Interviewer: Let's start with the surface this nanobody covers. The target is an AlpA family transcriptional regulator from Planctomycetota, and the sequence may be only one domain of it. The covered face is mostly helical, with small alanines and a serine, a valine, a tryptophan and an asparagine. Here are the two chains, each numbered straight along its own sequence.

Target: MAETLSPLMIDASEAARLIGVSKATWARMDSAGKVPAPVRLSAGCIRWRFAELSAWCAVGCPSRVEWEAANEQGGPPR

Starting nanobody: QVQLQESGGGLVQPGGSLRLSCAASGSIFSGSVMGWYRQAPGKQRELVAAILANGRAGYADSVKGRFTISRDNAKNTVYLQMNSLKPEDTAVYYCTAFRLSTGAEYWGQGTQVTVSS

Co-folded model of the target and the binder:
């Protein structure tokens, strides 16, 4: 195991900072389904996985619907 | 309990190439975004490349045009072809998997890549 790890989970403030937008902008993007869905740890406690956001950015920031569809392991057409 | 196993690291001269492999269990690999991170001494871990279950790939700017990620779904294996290697590519490289349906995150033990003359 590597001894040094990035945070596994980050809140909206950290997600916004890492993506380079304001927290308010991040919140609007989340509400509009423009970022990956958060993990809800409890009421009022939502987080994003750092590695998921990194991958999402690398592939061009698809919408939540596109992101989720691209990662579904269904049988391929034909 | 090794769920992701990297291989293919080593010592290589600048300008050289290496191919990393990461074997995963089918239960981890299926439906997951597969990726590679690296961490150089004294630096923060950074994403190198990611590949979605449908094959769409993305790369960090520092490696675009030199590295290629691919996946072989029949073998539950993801690869990182690294060409035109530079000393700044020296790092421990980690294979990762993120299963969106459950939010589960998996990391391998890492493989050392050293680019030095």
């Amino acid at each position: 195991m590597a001894e040094t790890l990035s945070p596994l989970m980050i809140d909206a403030s950290e997600a916004a900072r890492l993506i380079g937008v304001s927290k308010a902008t991040w919140a609007r993007m989340d509400s509009a389904g423009k970022v990956p869905a958060p993990v809800r740890l409890s009421a009022g406690c939502i987080r994003w996985r750092f590695a998921e956001l990194s991958a999402w950015c690398a592939v061009g920031c698809p919408s939540r619907v596109e992101w989720e569809a691209a990662n579904e392991q269904g049988g391929p057409p034909r | 309990q090794v769920q992701l196993q990297e291989s293919g690291g080593g010592l290589v001269q600048p300008g050289g190439s290496l191919r990393l492999s990461c074997a995963a269990s089918g239960s981890i690999f299926s439906g997951s975004v597969m990726g590679w991170y690296r961490q150089a001494p004294g630096k923060q871990r950074e994403l190198v490349a990611a590949i979605l279950a449908n094959g769409r790939a993305g790369y960090a700017d520092s490696v675009k045009g030199r590295f290629t990620i691919s996946r072989d779904n029949a073998k539950n294996t993801v690869y990182l072809q690294m060409n035109s290697l530079k000393p700044e590519d020296t790092a421990v490289y980690y294979c990762t998997a993120f299963r969106l349906s459950t939010g589960a995150e998996y990391w391998g033990q890492g493989t050392q890549v050293t680019v030095s003359s």

What holds them together at the outset?

Designer: Mostly the second and third binding loops, CDR2 and CDR3. In CDR2, the binder's L52 sits against the target's V59, W67, A70 and N71, and A50 rests on A55. The binder's N54 pairs backbone to backbone with the target's A70, and R56 hydrogen-bonds to the backbone of V59. In CDR3, the binder's F98 covers the target's A51, and L100 meets W67 and N71. Framework residue L47 leans on S54. Bear in mind that the structures, and every verdict on binding here, are computed; nothing has been measured.

Interviewer: The first mutant makes three edits: G to L at position 31 in CDR1, L to T at position 52 in CDR2, and F to D at position 98 in CDR3. What is the expected affinity change?

Designer: A decrease, so the parent stays as it was. Before the edits, G31 only grazes the target's N71 and Q73, while L52 and F98 make real hydrophobic contact. The mutant has no reliable modelled placement, so its new contacts can't be read. A plausible reason is that T and D give up greasy surface that the target's V59, W67 and A51 had been meeting, but the three edits can't be separated.

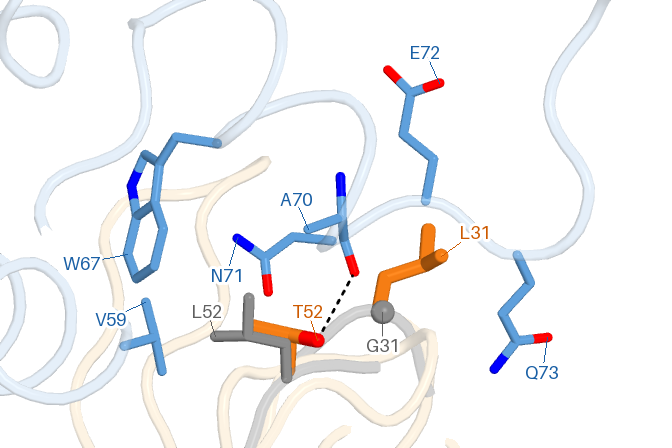
L to T at position 52 and G to L at position 31, near the target's V59, W67, A70 and N71; old side chains are gray, new ones orange and target residues blue. Throughout, dashed lines are the polar contacts of just the one model drawn; the description keeps to bonds found in a majority of the models.

Interviewer: Next, V to I at position 33 in CDR1, A to Y at position 57 in CDR2, and S to K at position 101 in CDR3. Does this mutant retain less affinity than the parent?

Designer: No, it is predicted to hold more, and all three edits carry forward. V33 has only light contact with the target's A55, W67 and N71; I33 settles firmly against W67 and N71. Y57 still just brushes V59, and K101 has no steady partner yet. The binder's L100 loses its contact with W67. The larger hydrophobic side chain at 33 may help, though the gain belongs to the set.

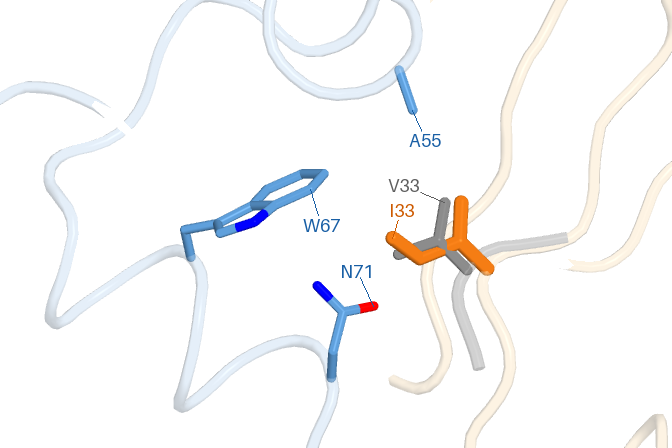
V to I at position 33, beside the target's A55, W67 and N71.

Interviewer: Now two CDR1 edits on that new parent: G to K at position 31 and S to A at position 32. Tighter or looser?

Designer: Neither, really, by the prediction, and the parent is kept. K31 touches the target's N71 and Q73 as lightly as G31 did, and position 32 has no steady contact with either residue. With so little changed at the interface, a flat result is unsurprising.

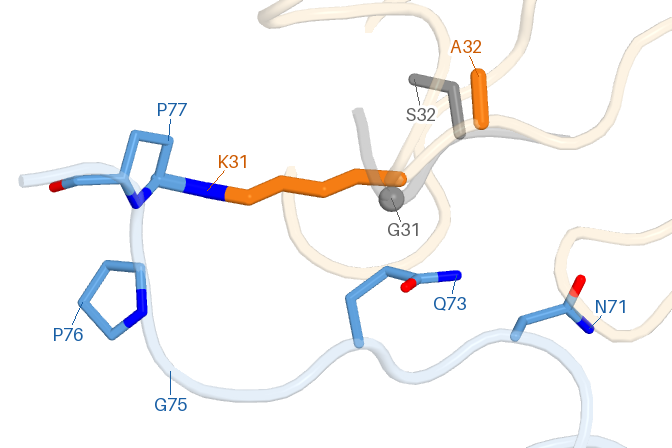
G to K at position 31 and S to A at position 32, with the target's N71, Q73, G75, P76 and P77.

Interviewer: Then S to Y at position 30 in CDR1, G to E at position 58 in CDR2, and L to I at position 100 in CDR3. Claim: this mutant and the parent bind about equally. True or false?

Designer: False; the mutant is predicted to bind far worse, and none of its edits is kept. In the parent, S30 skims the target's Q73, G58 lies close to A58 and V59, and L100 sits on E52, E68 and N71. The model can't place the mutant with confidence. One possible cause is E58, which brings bulk and charge to a spot where glycine has no side chain at all, but the other two edits could share the blame.

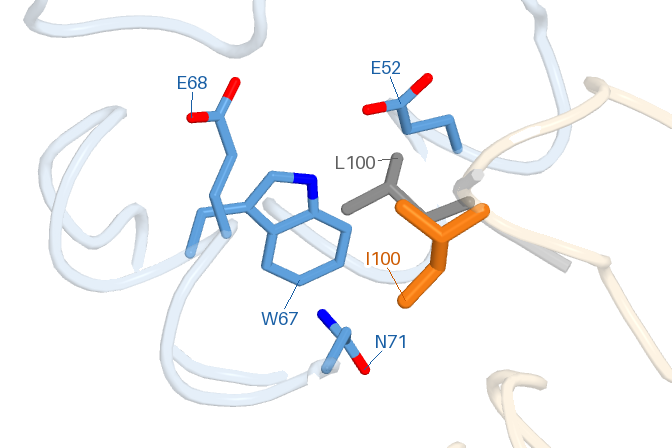
L to I at position 100, the mutant laid onto the parent's pose, with the target's E52, W67, E68 and N71.

Interviewer: Three CDR2 edits next: A to E at position 50, N to S at position 54, and G to V at position 58. What's the likely effect?

Designer: Likely a large loss in binding, so the parent is unchanged. A50 rests on the target's A55, N54 shares its backbone pairing with A70, and G58 lies near A58 and V59. Once again there is no dependable pose to compare. E50 would put a charge against a small hydrophobic alanine, which probably hurts, but the trial can't say how much each edit costs.

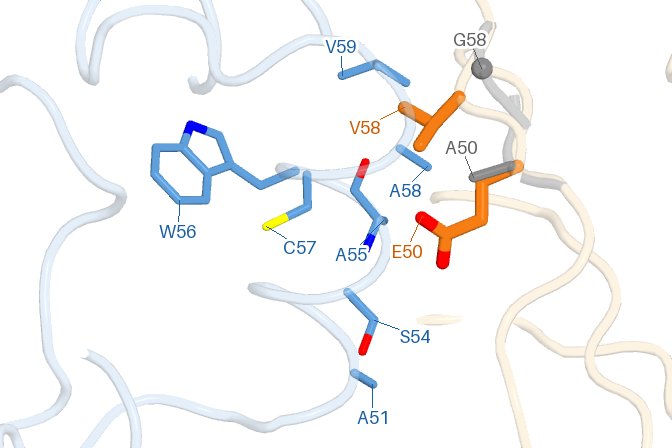
A to E at position 50 and G to V at position 58, the mutant laid onto the parent's pose, near the target's S54, A55, A58 and V59.

Interviewer: Now A to P at position 53 in CDR2 with L to T at position 100 in CDR3. Harmful or helpful?

Designer: Helpful, apparently, on the computed ranking, and both edits join the parent. P53 keeps the contact with the target's N71 that A53 had. T100 stays on E52 but gives up E68 and N71. So the contacts, if anything, shrink, and they don't explain the gain.

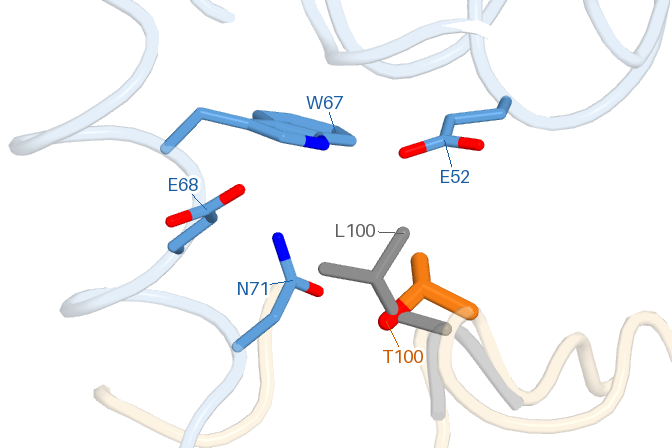
L to T at position 100, with the target's E52, W67, E68 and N71.

Interviewer: On that parent, G to K at position 31, R to V at position 56 in CDR2, and F to R at position 98. What is the expected affinity change?

Designer: A decrease, and a large one; the parent stands. K31 was neutral alongside A32, so suspicion falls on the other two. R56 bonds to the backbone of the target's V59 and also covers V59 and P62, while F98 now covers R49, A51 and E52. The mutant's own contacts are too uncertain to read. V56 has no polar group to replace that hydrogen bond, which likely matters, and R98 would set a positive charge near the target's R49.

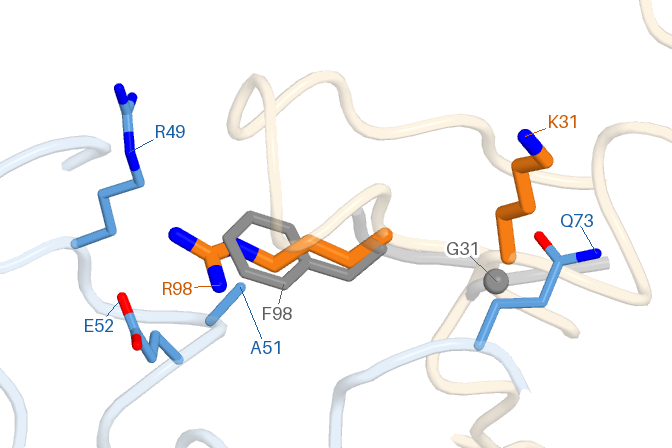
F to R at position 98 and G to K at position 31, the mutant laid onto the parent's pose, with the target's R49, A51, E52 and Q73.

Interviewer: S to Y at position 30, P to L at position 53, and R to A at position 56. Does this one retain less affinity than the parent?

Designer: Yes, much less, according to the prediction, and nothing is carried forward. In this parent S30 hydrogen-bonds to the target's Q73, P53 lies on N71, and R56 makes its usual bond to V59. The mutant yields no clear binding pose. A56 is too short and nonpolar to do R56's job, a likely contributor, but Y30 and L53 are untested on their own.

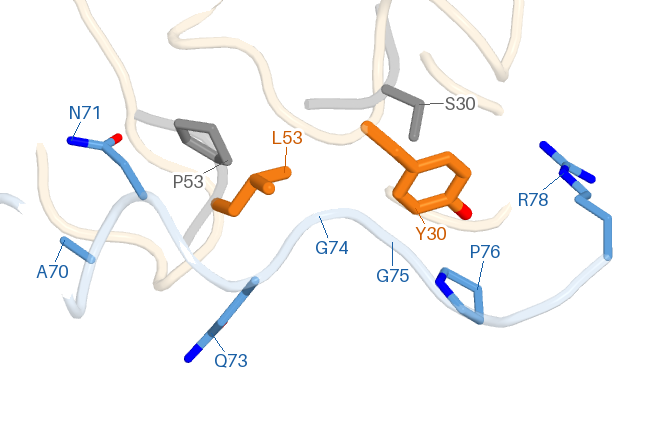
P to L at position 53 and S to Y at position 30, near the target's A70, N71, Q73 and G74.

Interviewer: P to S at position 53, R to A at position 56, and K to S at position 101. Tighter or looser?

Designer: Looser, by a wide predicted margin; the parent remains. K101 has by now found a partner, a salt bridge with the target's E72. S101 carries no charge and can't form one, and A56 again forfeits the bond to V59. Those losses probably add up, though the modelled position is unsure and P53, which meets N71, changes too.

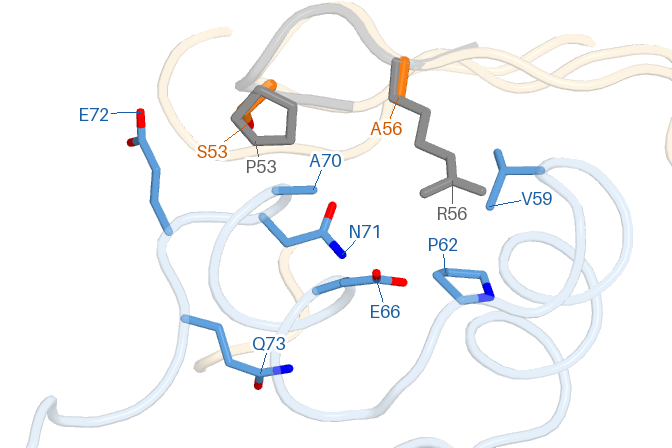
P to S at position 53 and R to A at position 56, near the target's V59, P62, N71 and E72.

Interviewer: I to P at position 33, plus T back to L at position 100. Claim: this mutant and the parent bind about equally. True or false?

Designer: False; the mutant is predicted to bind far worse, so I33 and T100 stay. This time the pose is readable. I33 touches the target's A55, W67 and N71, whereas P33 keeps only N71. L100 adds W67 and N71 to T100's contact with E52. The extra contact at 100 doesn't rescue the design, perhaps because losing isoleucine's hydrophobic cover at 33 costs more.

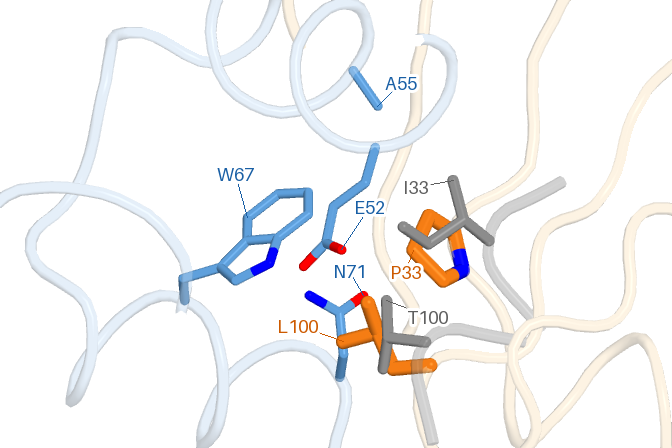
T to L at position 100 and I to P at position 33, with the target's E52, A55, W67 and N71.

Interviewer: Two CDR2 edits: R to G at position 56 and G to I at position 58. What's the likely effect?

Designer: Likely a large loss in binding, and the parent is kept. G56 has no side chain to bond to the target's V59 or cover P62. I58 puts bulk where G58 lay close to A58 and V59. Either change could plausibly do damage, but they come together and the mutant's placement is not trustworthy.

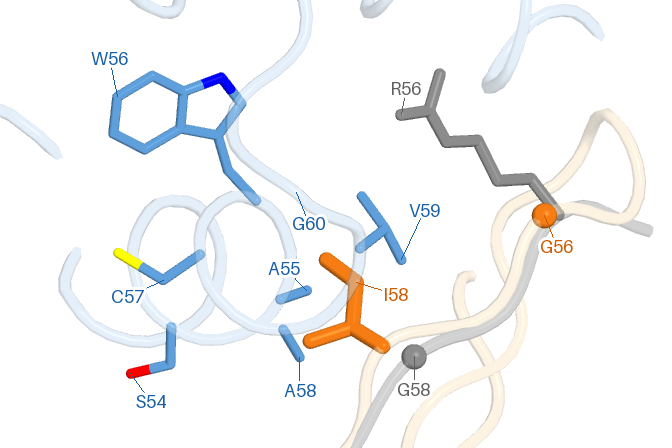
R to G at position 56 and G to I at position 58, the mutant laid onto the parent's pose, near the target's A58, V59 and G60.

Interviewer: G to K at position 31, Y to A at position 59 in CDR2, and R to K at position 99 in CDR3. Harmful or helpful?

Designer: Helpful, apparently, as predicted, and all three edits enter the parent. K31 lightly touches the target's N71 and Q73, as G31 did, and now E72 as well. A59 loses the backbone pairing Y59 had with the target's A58 and merely brushes it. Position 99 has no steady contact before or after. A positive K31 near an acidic E72 may help a little, but the contacts don't really account for the gain.

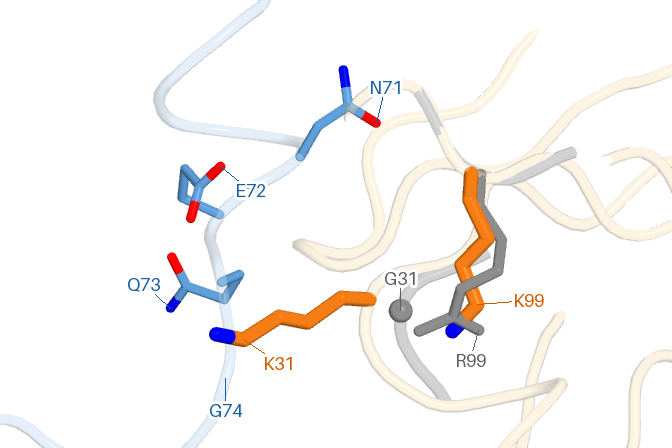
G to K at position 31 and R to K at position 99, with the target's N71, E72, Q73 and G74.

Interviewer: Now T to S at position 100 and G to S at position 103, both in CDR3. What is the expected affinity change?

Designer: A decrease, so the parent holds. On paper these positions gain: S100 hydrogen-bonds to the target's E52 and stays on N71, and the backbone of S103 bonds to R49, which G103 only skimmed. Elsewhere, I33 loses A55 and K101 loses its salt bridge with E72. That lost charge pairing may outweigh the new bonds.

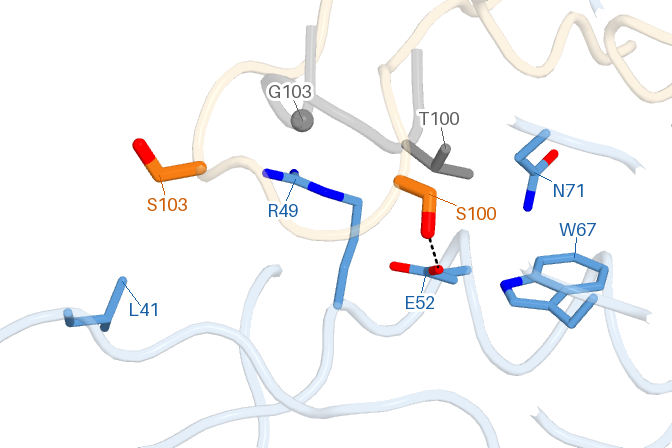
T to S at position 100 and G to S at position 103, with the target's L41, R49, E52, W67 and N71.

Interviewer: Y to F at position 57, A to S at position 59, and G to T at position 103. Does this mutant retain less affinity than the parent?

Designer: No, it is predicted to retain the same, and the parent isn't replaced. F57 and S59 touch the target's V59 and A58 as lightly as before. The backbone of T103 bonds to R49, as does that of A104, and the binder's R45 reaches the target's L5. I33 again loses A55, and K101 swaps its salt bridge from E72 to E68. Keeping a charge partner may be why this one breaks even.

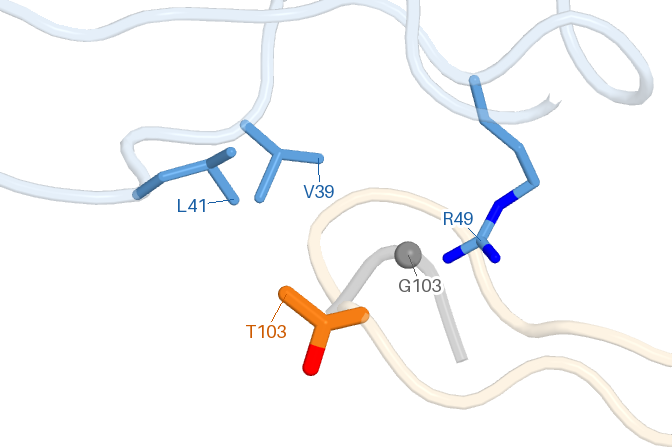
G to T at position 103, the old binder laid onto the new pose, with the target's V39, L41 and R49.

Interviewer: G to N at position 58, F to L at position 98, and K to N at position 101. Tighter or looser?

Designer: Looser, and by a lot, in the prediction; the parent carries on. F98 covers the target's R49, A51 and E52, and L98 would be smaller and not aromatic. N101 is uncharged, so the salt bridge with E72 goes. Both are likely costs, with N58 a third suspect, but no firm pose exists to check them against.

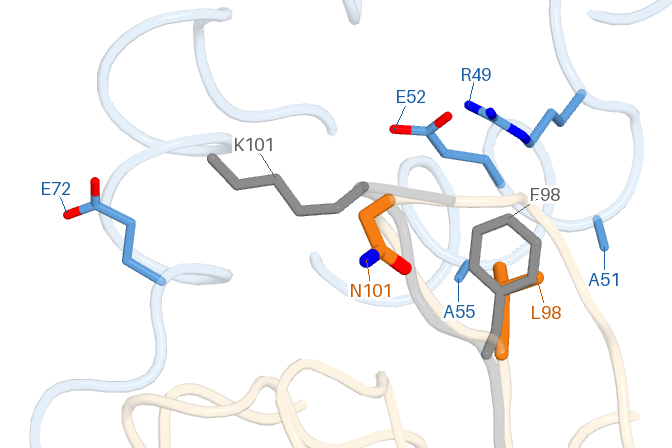
F to L at position 98 and K to N at position 101, with the target's R49, A51, E52, A55 and E72.

Interviewer: I to P at position 33 again, this time with T to R at position 100. Claim: this mutant and the parent bind about equally. True or false?

Designer: False; the mutant is predicted to bind far worse, and the parent is untouched. The whole binder shifts on the target. P33 has no steady contact left, and R100 leaves E52 and N71 for E68. Loss of hydrophobic contact at 33 is again a reasonable suspect, though the arginine may itself drive the shift.

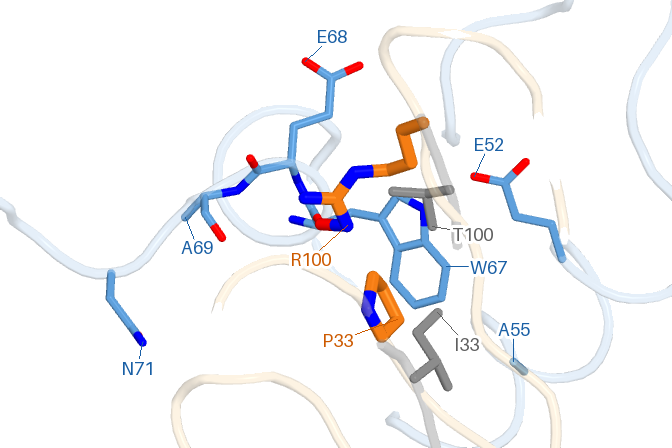
T to R at position 100 and I to P at position 33, with the target's E52, A55, W67, E68 and N71.

Interviewer: R to K at position 56, G to N at position 103, and E to P at position 105 in CDR3. What's the likely effect?

Designer: Likely a large loss in binding, so the parent stands. K56 still rests on the target's V59 but loses the bond to its backbone and the contact with P62. N103 and P105 make only light contacts. F98 trades R49 for A55, and T100 picks up W67. Positive charge alone seems not to replace R56, though its two companions cloud the point.

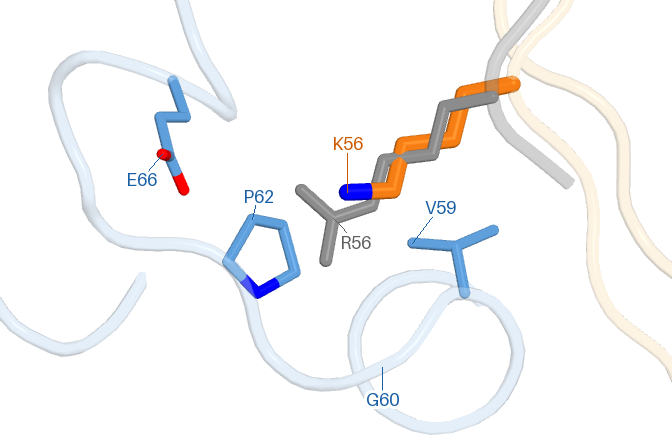
R to K at position 56, with the target's V59, G60, P62 and E66.

Interviewer: That completes the series. Which design comes out on top?

Designer: The parent that took in K31, A59 and K99, on top of I33, Y57, K101, P53 and T100. It is predicted to bind far better than the starting nanobody, with moderate confidence in the modelled interface.

Final nanobody: QVQLQESGGGLVQPGGSLRLSCAASGSIFSKSIMGWYRQAPGKQRELVAAILPNGRYGAADSVKGRFTISRDNAKNTVYLQMNSLKPEDTAVYYCTAFKTKTGAEYWGQGTQVTVSS

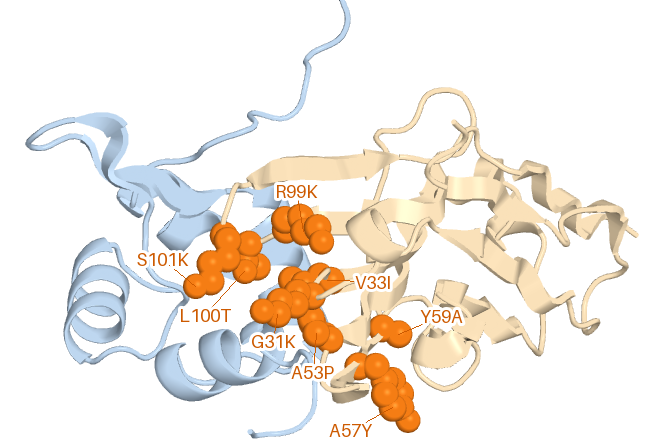
The whole final complex, with the target in pale blue, the binder in pale orange, and the side chains that differ from the start as orange spheres.

Interviewer: So what does this target want from a binder?

Designer: The predictions favor a long arginine at binder position 56, bonded to the backbone of the target's V59 and covering P62. Valine, alanine, glycine and even lysine there all come with large losses, though always beside other edits. They favor a big aromatic at 98 over the target's R49, A51 and E52; aspartate, arginine and leucine all sit in weaker mutants. At 33, isoleucine suits the patch formed by A55, W67 and N71, and proline is best avoided.

Interviewer: And the rest of the surface?

Designer: Lysine at 101 looks useful for its acidic partner, E72, and the uncharged replacements fare badly in company. Glycine at 58 is the safe choice, since every side chain tried there accompanies a large loss. Small A50 and hydrophobic L52 are worth keeping, on thinner evidence. Threonine at 100 and proline at 53 arrive together in a better design, so neither can claim the credit, and more contact at 100 doesn't guarantee a better result. Position 31 tolerates lysine, and phenylalanine at 57 and serine at 59 appear neutral. The general lesson is to protect the hydrophobic core, the arginine bond and the charge pair first, then vary the edges, ideally one residue at a time.